Changing a minibinder against ureidoglycolate lyase

The target is ureidoglycolate lyase from Azorhizobium.
Target sequence: MSATITMKAEPLTAERFAAYGEVLTHAGDGRRHYVERAFETTDPAARPTMWINRILHPAPAAPILIDQVERHPHSFQTLIPLHAARFFVAVTHSLPDGTPDFDNLRPFVTEPGQGVIYHPNVWHFGFTALDGPNEVVVMIGVTGREDDCIVSVADRRVEVEWDLAAAG
Starting binder, 72 residues: MSPSMRRKRREQYRRALALIRRKAAEDPGDTRPGQVIFPVPAPSGNPADAEVGVVRYQRGEPPRRYQAPKPR

The two are predicted to dock like this:
Amino acid sequence: MSATITMKAEPLTAERFAAYGEVLTHAGDGRRHYVERAFETTDPAARPTMWINRILHPAPAAPILIDQVERHPHSFQTLIPLHAARFFVAVTHSLPDGTPDFDNLRPFVTEPGQGVIYHPNVWHFGFTALDGPNEVVVMIGVTGREDDCIVSVADRRVEVEWDLAAAG
Amino acid sequence: MSPSMRRKRREQYRRALALIRRKAAEDPGDTRPGQVIFPVPAPSGNPADAEVGVVRYQRGEPPRRYQAPKPR
Repeated sequence: MSATITMKAEPLTAERFAAYGEVLTHAGDGRRHYVERAFETTDPAARPTMWINRILHPAPAAPILIDQVERHPHSFQTLIPLHAARFFVAVTHSLPDGTPDFDNLRPFVTEPGQGVIYHPNVWHFGFTALDGPNEVVVMIGVTGREDDCIVSVADRRVEVEWDLAAAG
Repeated sequence: MSPSMRRKRREQYRRALALIRRKAAEDPGDTRPGQVIFPVPAPSGNPADAEVGVVRYQRGEPPRRYQAPKPR
């Protein structure tokens, strides 16, 4: 019914990402760059949880198909690669009915080694390795309730091109 | 509810179940709960009455179906 959405990933920058979260990179002049909101939750029942995802299979060559997105109402979520490599990030906000706004999806490619923090309730596609196998530290507050993770299946074909040229 | 609306609702439910099965297959040890949402056309046909369907899951258990109550 609806037409395919086709778009191209942008380079990830703090300015472009500001409405959705934080880019984890050292952007200061001194030894430390403080991340002020790294461990925030919005529900007093949320308890900090950390795990490491193993990513055995990076994304295939473009395009990336966005088949689902998810959001977490109760916490910021931090994702940090353990190995310097590019990752694919795609985010959007909710429509008034609470479903994802796929027409305004914003896809990005990170600089090698950058992580992200998603604000609560930001719809996001899985943090996807582009340059080979990797491992990702995930930090998030969880309540144990069924609304810790809210998932929506894409209702249209969404294709995202991204630049392979860095393989050089 | 019209036959086309019923078919669309069944399709969305099937897609939610398939997603839940895929998530379970990707990480069989992950017992964290979650839910899949999708739009549900109202029986009235009025967009203002539209609801959001929900399938709740706890890995290791069968998914449970739920529609959000209409506002009173």
Every structure and every effect on binding described here is computed from models, not measured, so each should be read as a prediction.

Problem: The first candidate makes two replacements in the starting design, A18R on helix 1 and A50D in the loop between strands 1 and 2. Are A18R and A50D harmful or helpful?

Solution: Neither, apparently; predicted binding stays about the same, and the starting design remains the best so far. Neither alanine has a steady contact with the target, and neither the new arginine nor the new aspartate gains one. The binder's V36 does lose its packing on the target's V151, with no clear effect on the prediction. Charge placed away from the interface probably has little to act on.

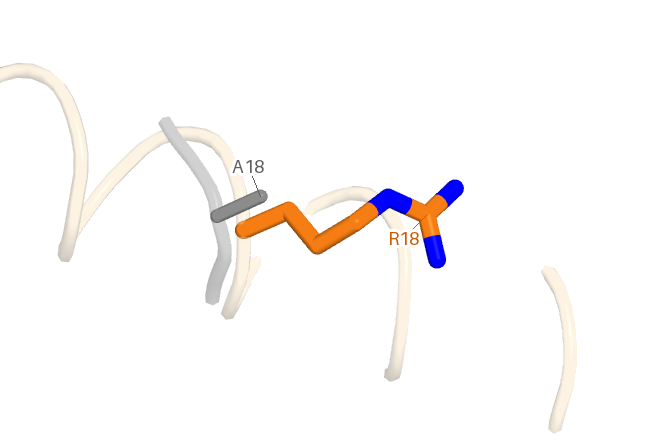
Close-up of A18R, with the old side chain in gray and the new one in orange; the target is drawn in blue wherever it is near, but here no target residue is close enough to be drawn. Dashes in these pictures mark polar contacts in a single prediction; a bond that most other predictions lack is treated as absent in the text.

Problem: The next candidate takes the starting design and carries P33E, in the loop after helix 1, and R56A, on strand 2. How do P33E and R56A alter the way the binder recognises the target?

Solution: Recognition worsens, according to the prediction, and the starting design is kept. There, P33 packs on the target's R145 and E146, while R56 packs on E146 and forms a salt bridge with it. The model cannot place the altered binder with confidence, so its new contacts can't be read. A likely reason is charge: alanine cannot pair with E146, and E33 brings a second negative charge near it. The two effects are not separated.

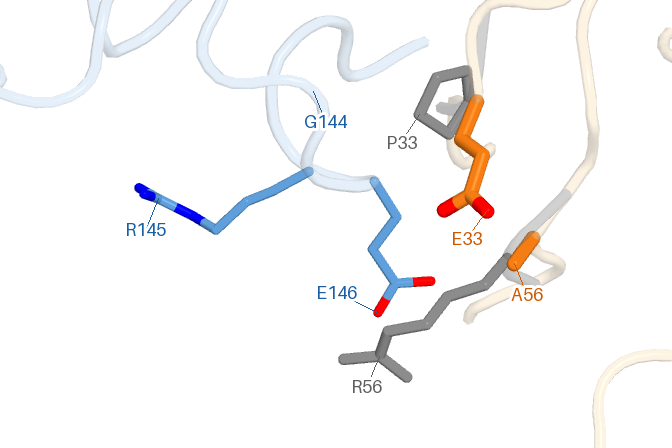
Close-up of P33E and R56A beside the target's G144, R145 and E146.

Problem: Still working from the starting design, a candidate combines P39G, on strand 1, with R64F, on strand 3. Give a verdict on P39G and R64F: tighter, looser, or same binding?

Solution: Looser, and by a large margin in the prediction, so neither replacement is carried forward. P39 packs on the target's T99, whereas R64 has no steady contact to lose. No reliable pose emerges for the variant. Glycine has no side chain with which to cover T99, which may be part of the trouble, but F64 could equally be to blame.

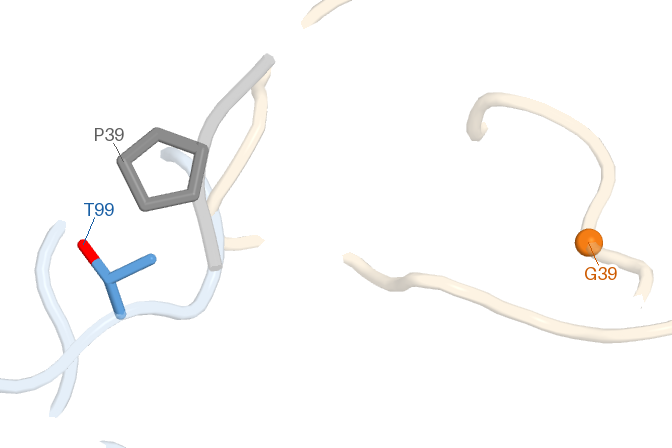
Close-up of P39G near the target's T99, with the variant laid onto the earlier design's pose.

Problem: Two replacements now enter the starting design together: R15K on helix 1 and V36F on strand 1. Are R15K and V36F harmful or helpful?

Solution: Harmful, apparently; the predicted binding is worse, and the starting design stands. R15 packs on the target's V153, and its side chain hydrogen-bonds to the backbone of A154. V36 packs on V151. The model is unsure where the new residues go. Lysine keeps the positive charge but has fewer hydrogen-bonding groups than arginine, and phenylalanine is much bulkier than valine. Either change could matter, and this candidate can't say which does.

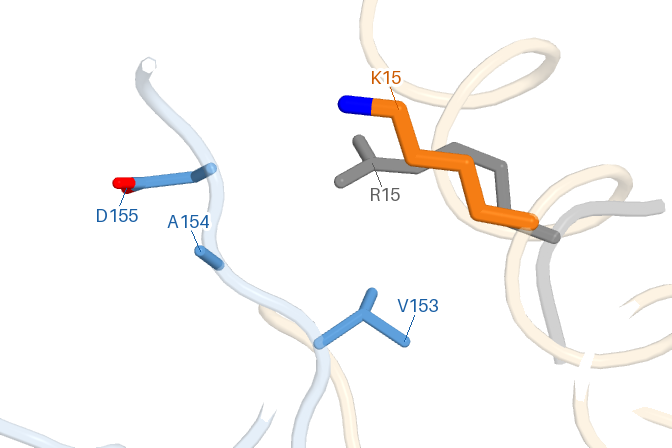
Close-up of R15K beside the target's V153, A154 and D155.

Problem: Here P33A, in the loop, is joined with P39D, on strand 1, in the starting design. How do P33A and P39D alter the way the binder recognises the target?

Solution: Recognition worsens greatly in the prediction, and both prolines stay. In the starting design P33 rests on the target's R145 and E146, and P39 on T99. With both replaced, the modelled pose is no longer trustworthy. Alanine is smaller than proline and offers less surface, while aspartate puts a charge where a nonpolar ring had been. Those are plausible costs, though their shares are unknown.

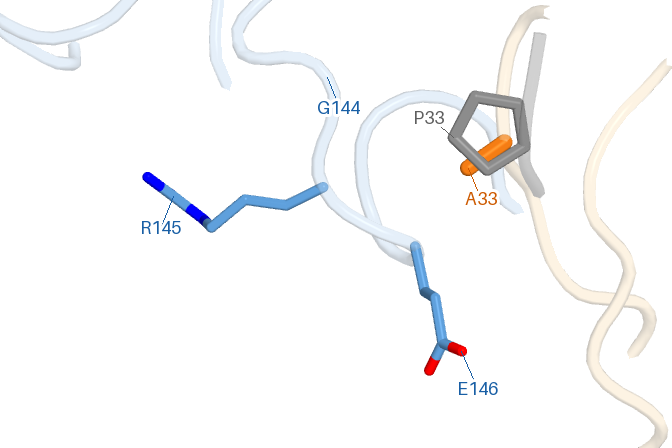
Close-up of P33A beside the target's G144, R145 and E146.

Problem: The starting design next receives K23R, on helix 1, and Q35I, on strand 1. Give a verdict on K23R and Q35I: tighter, looser, or same binding?

Solution: Tighter, by the prediction, and both replacements are carried forward. K23 has a salt bridge with the target's E70 and packs on V151; R23 keeps both and adds a hydrogen bond to Q68. Q35 pairs through its backbone with E146, C149 and V151 and packs on D147 and I150. I35 keeps only the V151 pairing and packs on E146 and D147. Elsewhere, the binder's V52 now packs on T99. Arginine's extra hydrogen-bonding capacity may help, but the gain belongs to the pair.

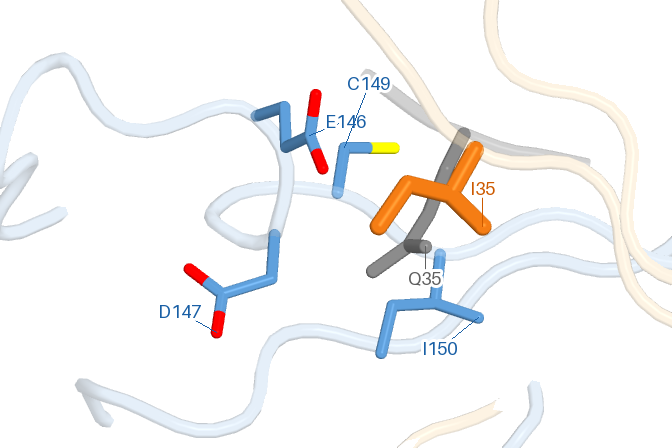
Close-up of Q35I beside the target's E146, D147, C149 and I150.

Problem: From the best design so far, now carrying R23 and I35, a candidate tries R32Q, in the loop after helix 1, and V52L, on strand 2. Are R32Q and V52L harmful or helpful?

Solution: Harmful, apparently, and strongly so in the prediction; R32 and V52 are retained. R32 makes a slight contact with the target's W51, which Q32 gives up for an equally slight one with V142. V52 packs on D97 and T99, but L52 only grazes them. I35 gains a backbone hydrogen bond with C149, without rescuing the candidate. Glutamine lacks the positive charge that can favor an aromatic neighbor, yet such small changes don't fully explain so large a drop.

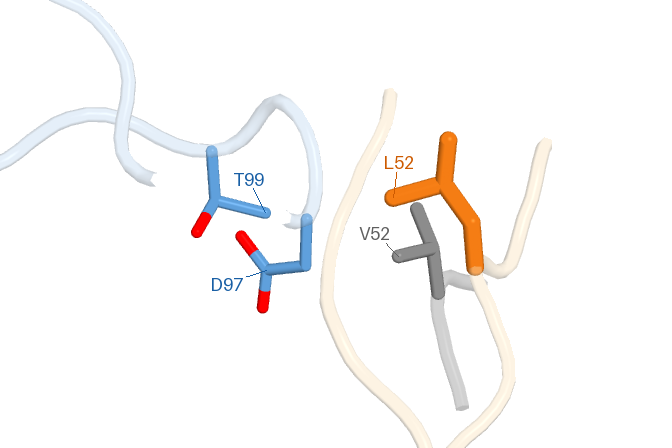
Close-up of V52L beside the target's D97 and T99.

Problem: The same best design is given P33L, in the loop, and R56N, on strand 2. How do P33L and R56N alter the way the binder recognises the target?

Solution: Recognition worsens, again by a wide margin in the prediction, and the best design so far is unchanged. Both original residues meet the target's E146: P33 packs on it, and R56 both packs on it and forms a salt bridge. The variant has no dependable modelled pose. Asparagine is polar but uncharged, so it cannot replace the salt bridge, a probable part of the loss. What L33 contributes is unclear.

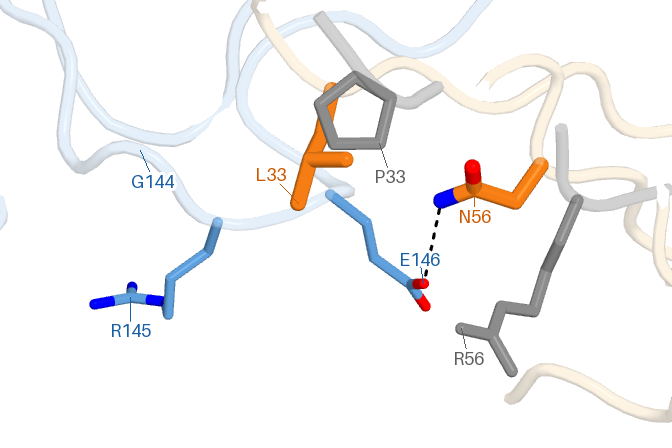
Close-up of P33L and R56N beside the target's G144, R145 and E146.

Problem: Strand 1 is altered at two places in the best design so far, by G34F and I37L. Give a verdict on G34F and I37L: tighter, looser, or same binding?

Solution: Tighter, the prediction says, and F34 and L37 join the best design. G34 merely brushes the target's E146 and C149, while F34 packs on C149. L37 still packs on W123 and I150 and pairs with V151, but the backbone hydrogen bond from I37 to S152 is gone. I35 gains backbone pairing with C149; V36 loses its packing on V151, and P39 loses T99. The larger nonpolar surface of F34 is a reasonable source of the gain, though not an isolated one.

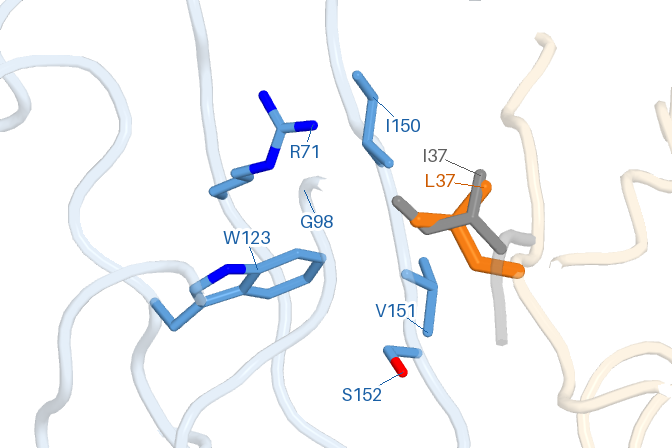
Close-up of I37L beside the target's W123, I150, V151 and S152, with R71 and G98 nearby.

Problem: A candidate built on this updated design carries R22Y, on helix 1, and V52F, on strand 2. Are R22Y and V52F harmful or helpful?

Solution: Harmful, apparently, with a large predicted loss, so R22 and V52 remain. R22 forms a salt bridge with the target's D67; Y22 just brushes Q68. F52 packs on D97 and T99 as V52 does, and also reaches G98. Meanwhile I35 loses its packing on D147, and L37 loses W123. Tyrosine has no positive charge to offer D67, which probably hurts, and the added contact at G98 evidently does not compensate.

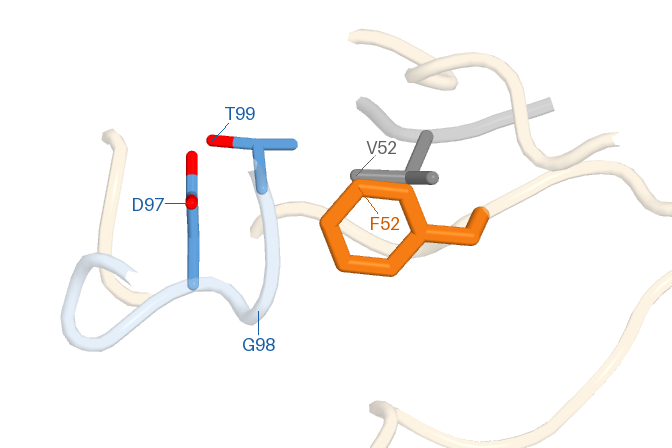
Close-up of V52F beside the target's D97, G98 and T99.

Problem: In the best design so far, R32I alters the loop after helix 1 and I35H alters strand 1. How do R32I and I35H alter the way the binder recognises the target?

Solution: Recognition worsens severely in the prediction, and neither replacement is kept. R32 packs on the target's W51. I35 packs on E146 and D147 and pairs through its backbone with C149 and V151. The model does not settle on a pose for the variant. Isoleucine removes the charge beside W51, and histidine is more polar than the isoleucine it replaces; either could contribute.

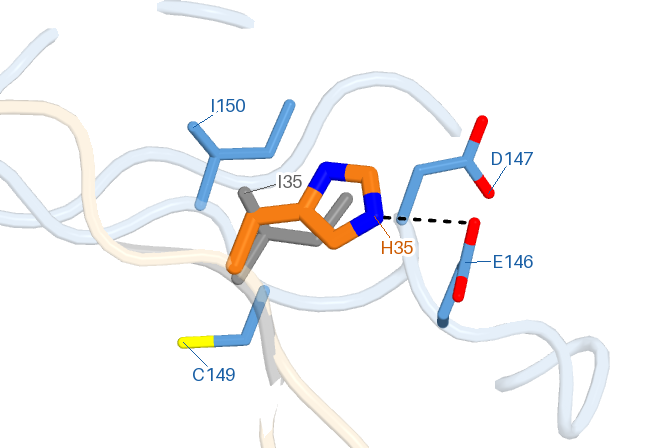
Close-up of I35H beside the target's E146, D147, C149 and I150.

Problem: The next candidate puts isoleucine back on strand 1 with L37I and adds R65Y on strand 3. Give a verdict on L37I and R65Y: tighter, looser, or same binding?

Solution: Tighter, in the prediction, and both are carried forward. I37 has the same contacts as L37: packing on the target's W123 and I150, and backbone pairing with V151. Y65, like R65, has no steady contact. The changes lie elsewhere: V36 again packs on V151, P39 again packs on T99, and the side chain of K70 hydrogen-bonds to the backbone of P96. I35 loses D147, and V52 loses T99. The contacts do not show which replacement brings the gain.

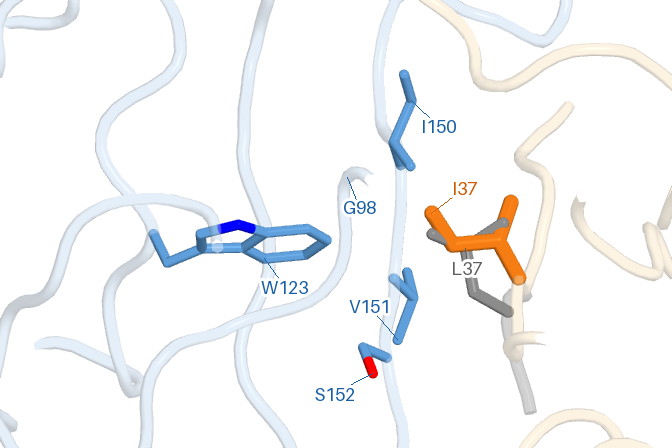
Close-up of L37I beside the target's W123, I150, V151 and S152, with G98 nearby.

Problem: With F34, I37 and Y65 now in the best design so far, M1L at the start of the chain and T31D in the loop after helix 1 are tried. Are M1L and T31D harmful or helpful?

Solution: Neither, apparently; predicted binding is about the same, and the best design so far keeps M1 and T31. None of the four residues, old or new, has a steady contact with the target. R15 does lose its packing on V153, without a clear effect on the prediction. As with A18R and A50D, changes that touch nothing seem to count for little.

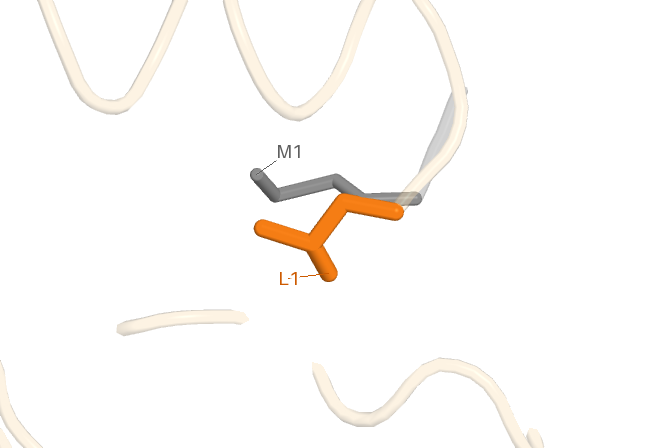
Close-up of M1L, where no target residue is close enough to be drawn.

Problem: L19M, on helix 1, and V36L, on strand 1, go into the best design so far. How do L19M and V36L alter the way the binder recognises the target?

Solution: Recognition worsens sharply, as modelled, and L19 and V36 stay. L19 packs on the target's Q68, V151 and V153; M19 trades V151 for D67. L36 keeps V151 and adds V153. R23 gains V151, I35 gains D147 and I37 gains T99, while R15 loses V153, I37 loses I150 and P39 loses T99. With gains and losses so mixed, the contacts do not explain the size of the fall.

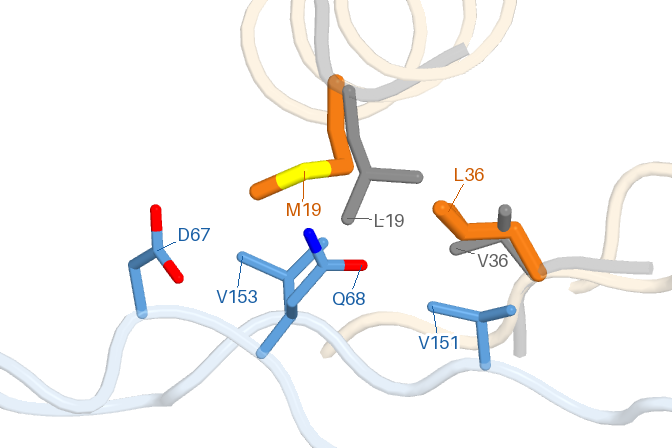
Close-up of L19M and V36L beside the target's D67, Q68, V151 and V153.

Problem: The same two positions are altered differently, by L19K and V36A, in the best design so far. Give a verdict on L19K and V36A: tighter, looser, or same binding?

Solution: Looser, by a large predicted margin, and the best design so far is unchanged. L19 packs on the target's Q68, V151 and V153, and V36 packs on V151. No firm pose is predicted for the variant. Lysine places a charge against a largely nonpolar patch, and alanine is smaller than valine, so less nonpolar contact is a fair guess at the cause.

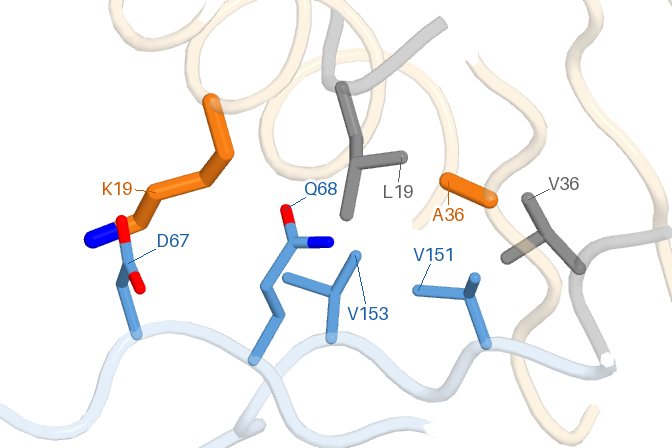
Close-up of L19K and V36A beside the target's D67, Q68, V151 and V153.

Problem: One more pair is tested in the best design so far: R23W, on helix 1, and R32Y, in the loop that follows. Are R23W and R32Y harmful or helpful?

Solution: Harmful, apparently, and the predicted loss is large, so both arginines stay. R23 hydrogen-bonds to the target's Q68 and forms a salt bridge with E70; R32 packs on W51. The variant's pose is too uncertain to read. Neither tryptophan nor tyrosine carries a positive charge, so the salt bridge to E70 cannot survive, which probably accounts for some of the loss.

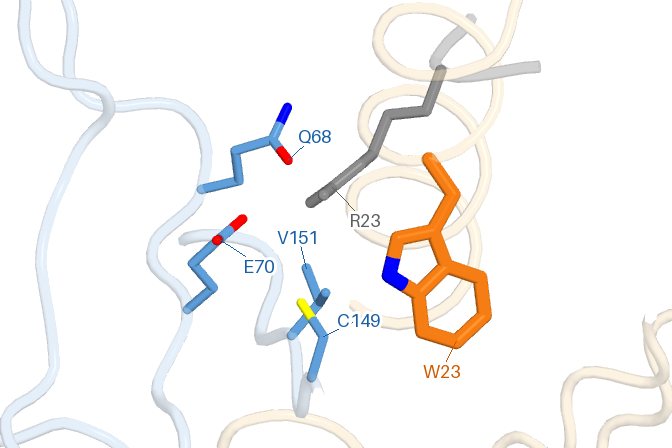
Close-up of R23W beside the target's Q68, E70, C149 and V151, with the variant laid onto the earlier design's pose.

The best design overall is the one that gained L37I and R65Y. It differs from the start by K23R, G34F, Q35I and R65Y, since position 37 has returned to isoleucine, and its predicted binding is far better than the starting design's.
Best design: MSPSMRRKRREQYRRALALIRRRAAEDPGDTRPFIVIFPVPAPSGNPADAEVGVVRYQRGEPPRYYQAPKPR

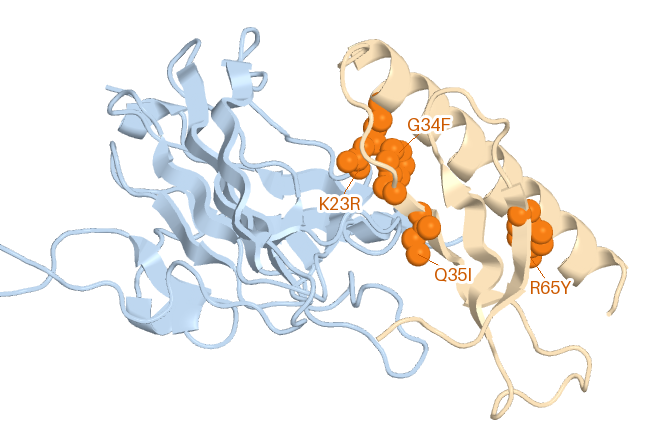
The whole final complex, with the target in pale blue, the binder in pale orange, and the side chains that differ from the start shown as orange spheres.

What does this target want from a binder? The predictions favor a nonpolar strand 1 lying along the target's C149 to V151, with F34, I35, V36 and I37 making the contacts. Position 35 does better with isoleucine than with glutamine, and histidine there coincides with a large loss, though partners changed each time. At 36, valine is the safest choice: phenylalanine, leucine and alanine all appear in weakened candidates. At 37, isoleucine and leucine both serve.

Helix 1 calls for positive charge facing the target's acids, with R22 near D67 and R23 near E70, and for a nonpolar L19 against Q68, V151 and V153. R15 suits V153 and A154, and lysine looks like a poorer substitute. On strand 2, R56 pairs with E146, and both uncharged replacements accompany losses. R32 beside W51 also seems worth keeping, since glutamine, isoleucine and tyrosine all come with large drops.

The predictions advise against disturbing P33 and P39, or enlarging V52, although no candidate tests any of these alone. Replacements that never reach the target mostly change little. R65Y is a reminder of the limits: it arrives with a gain that its own contacts do not explain.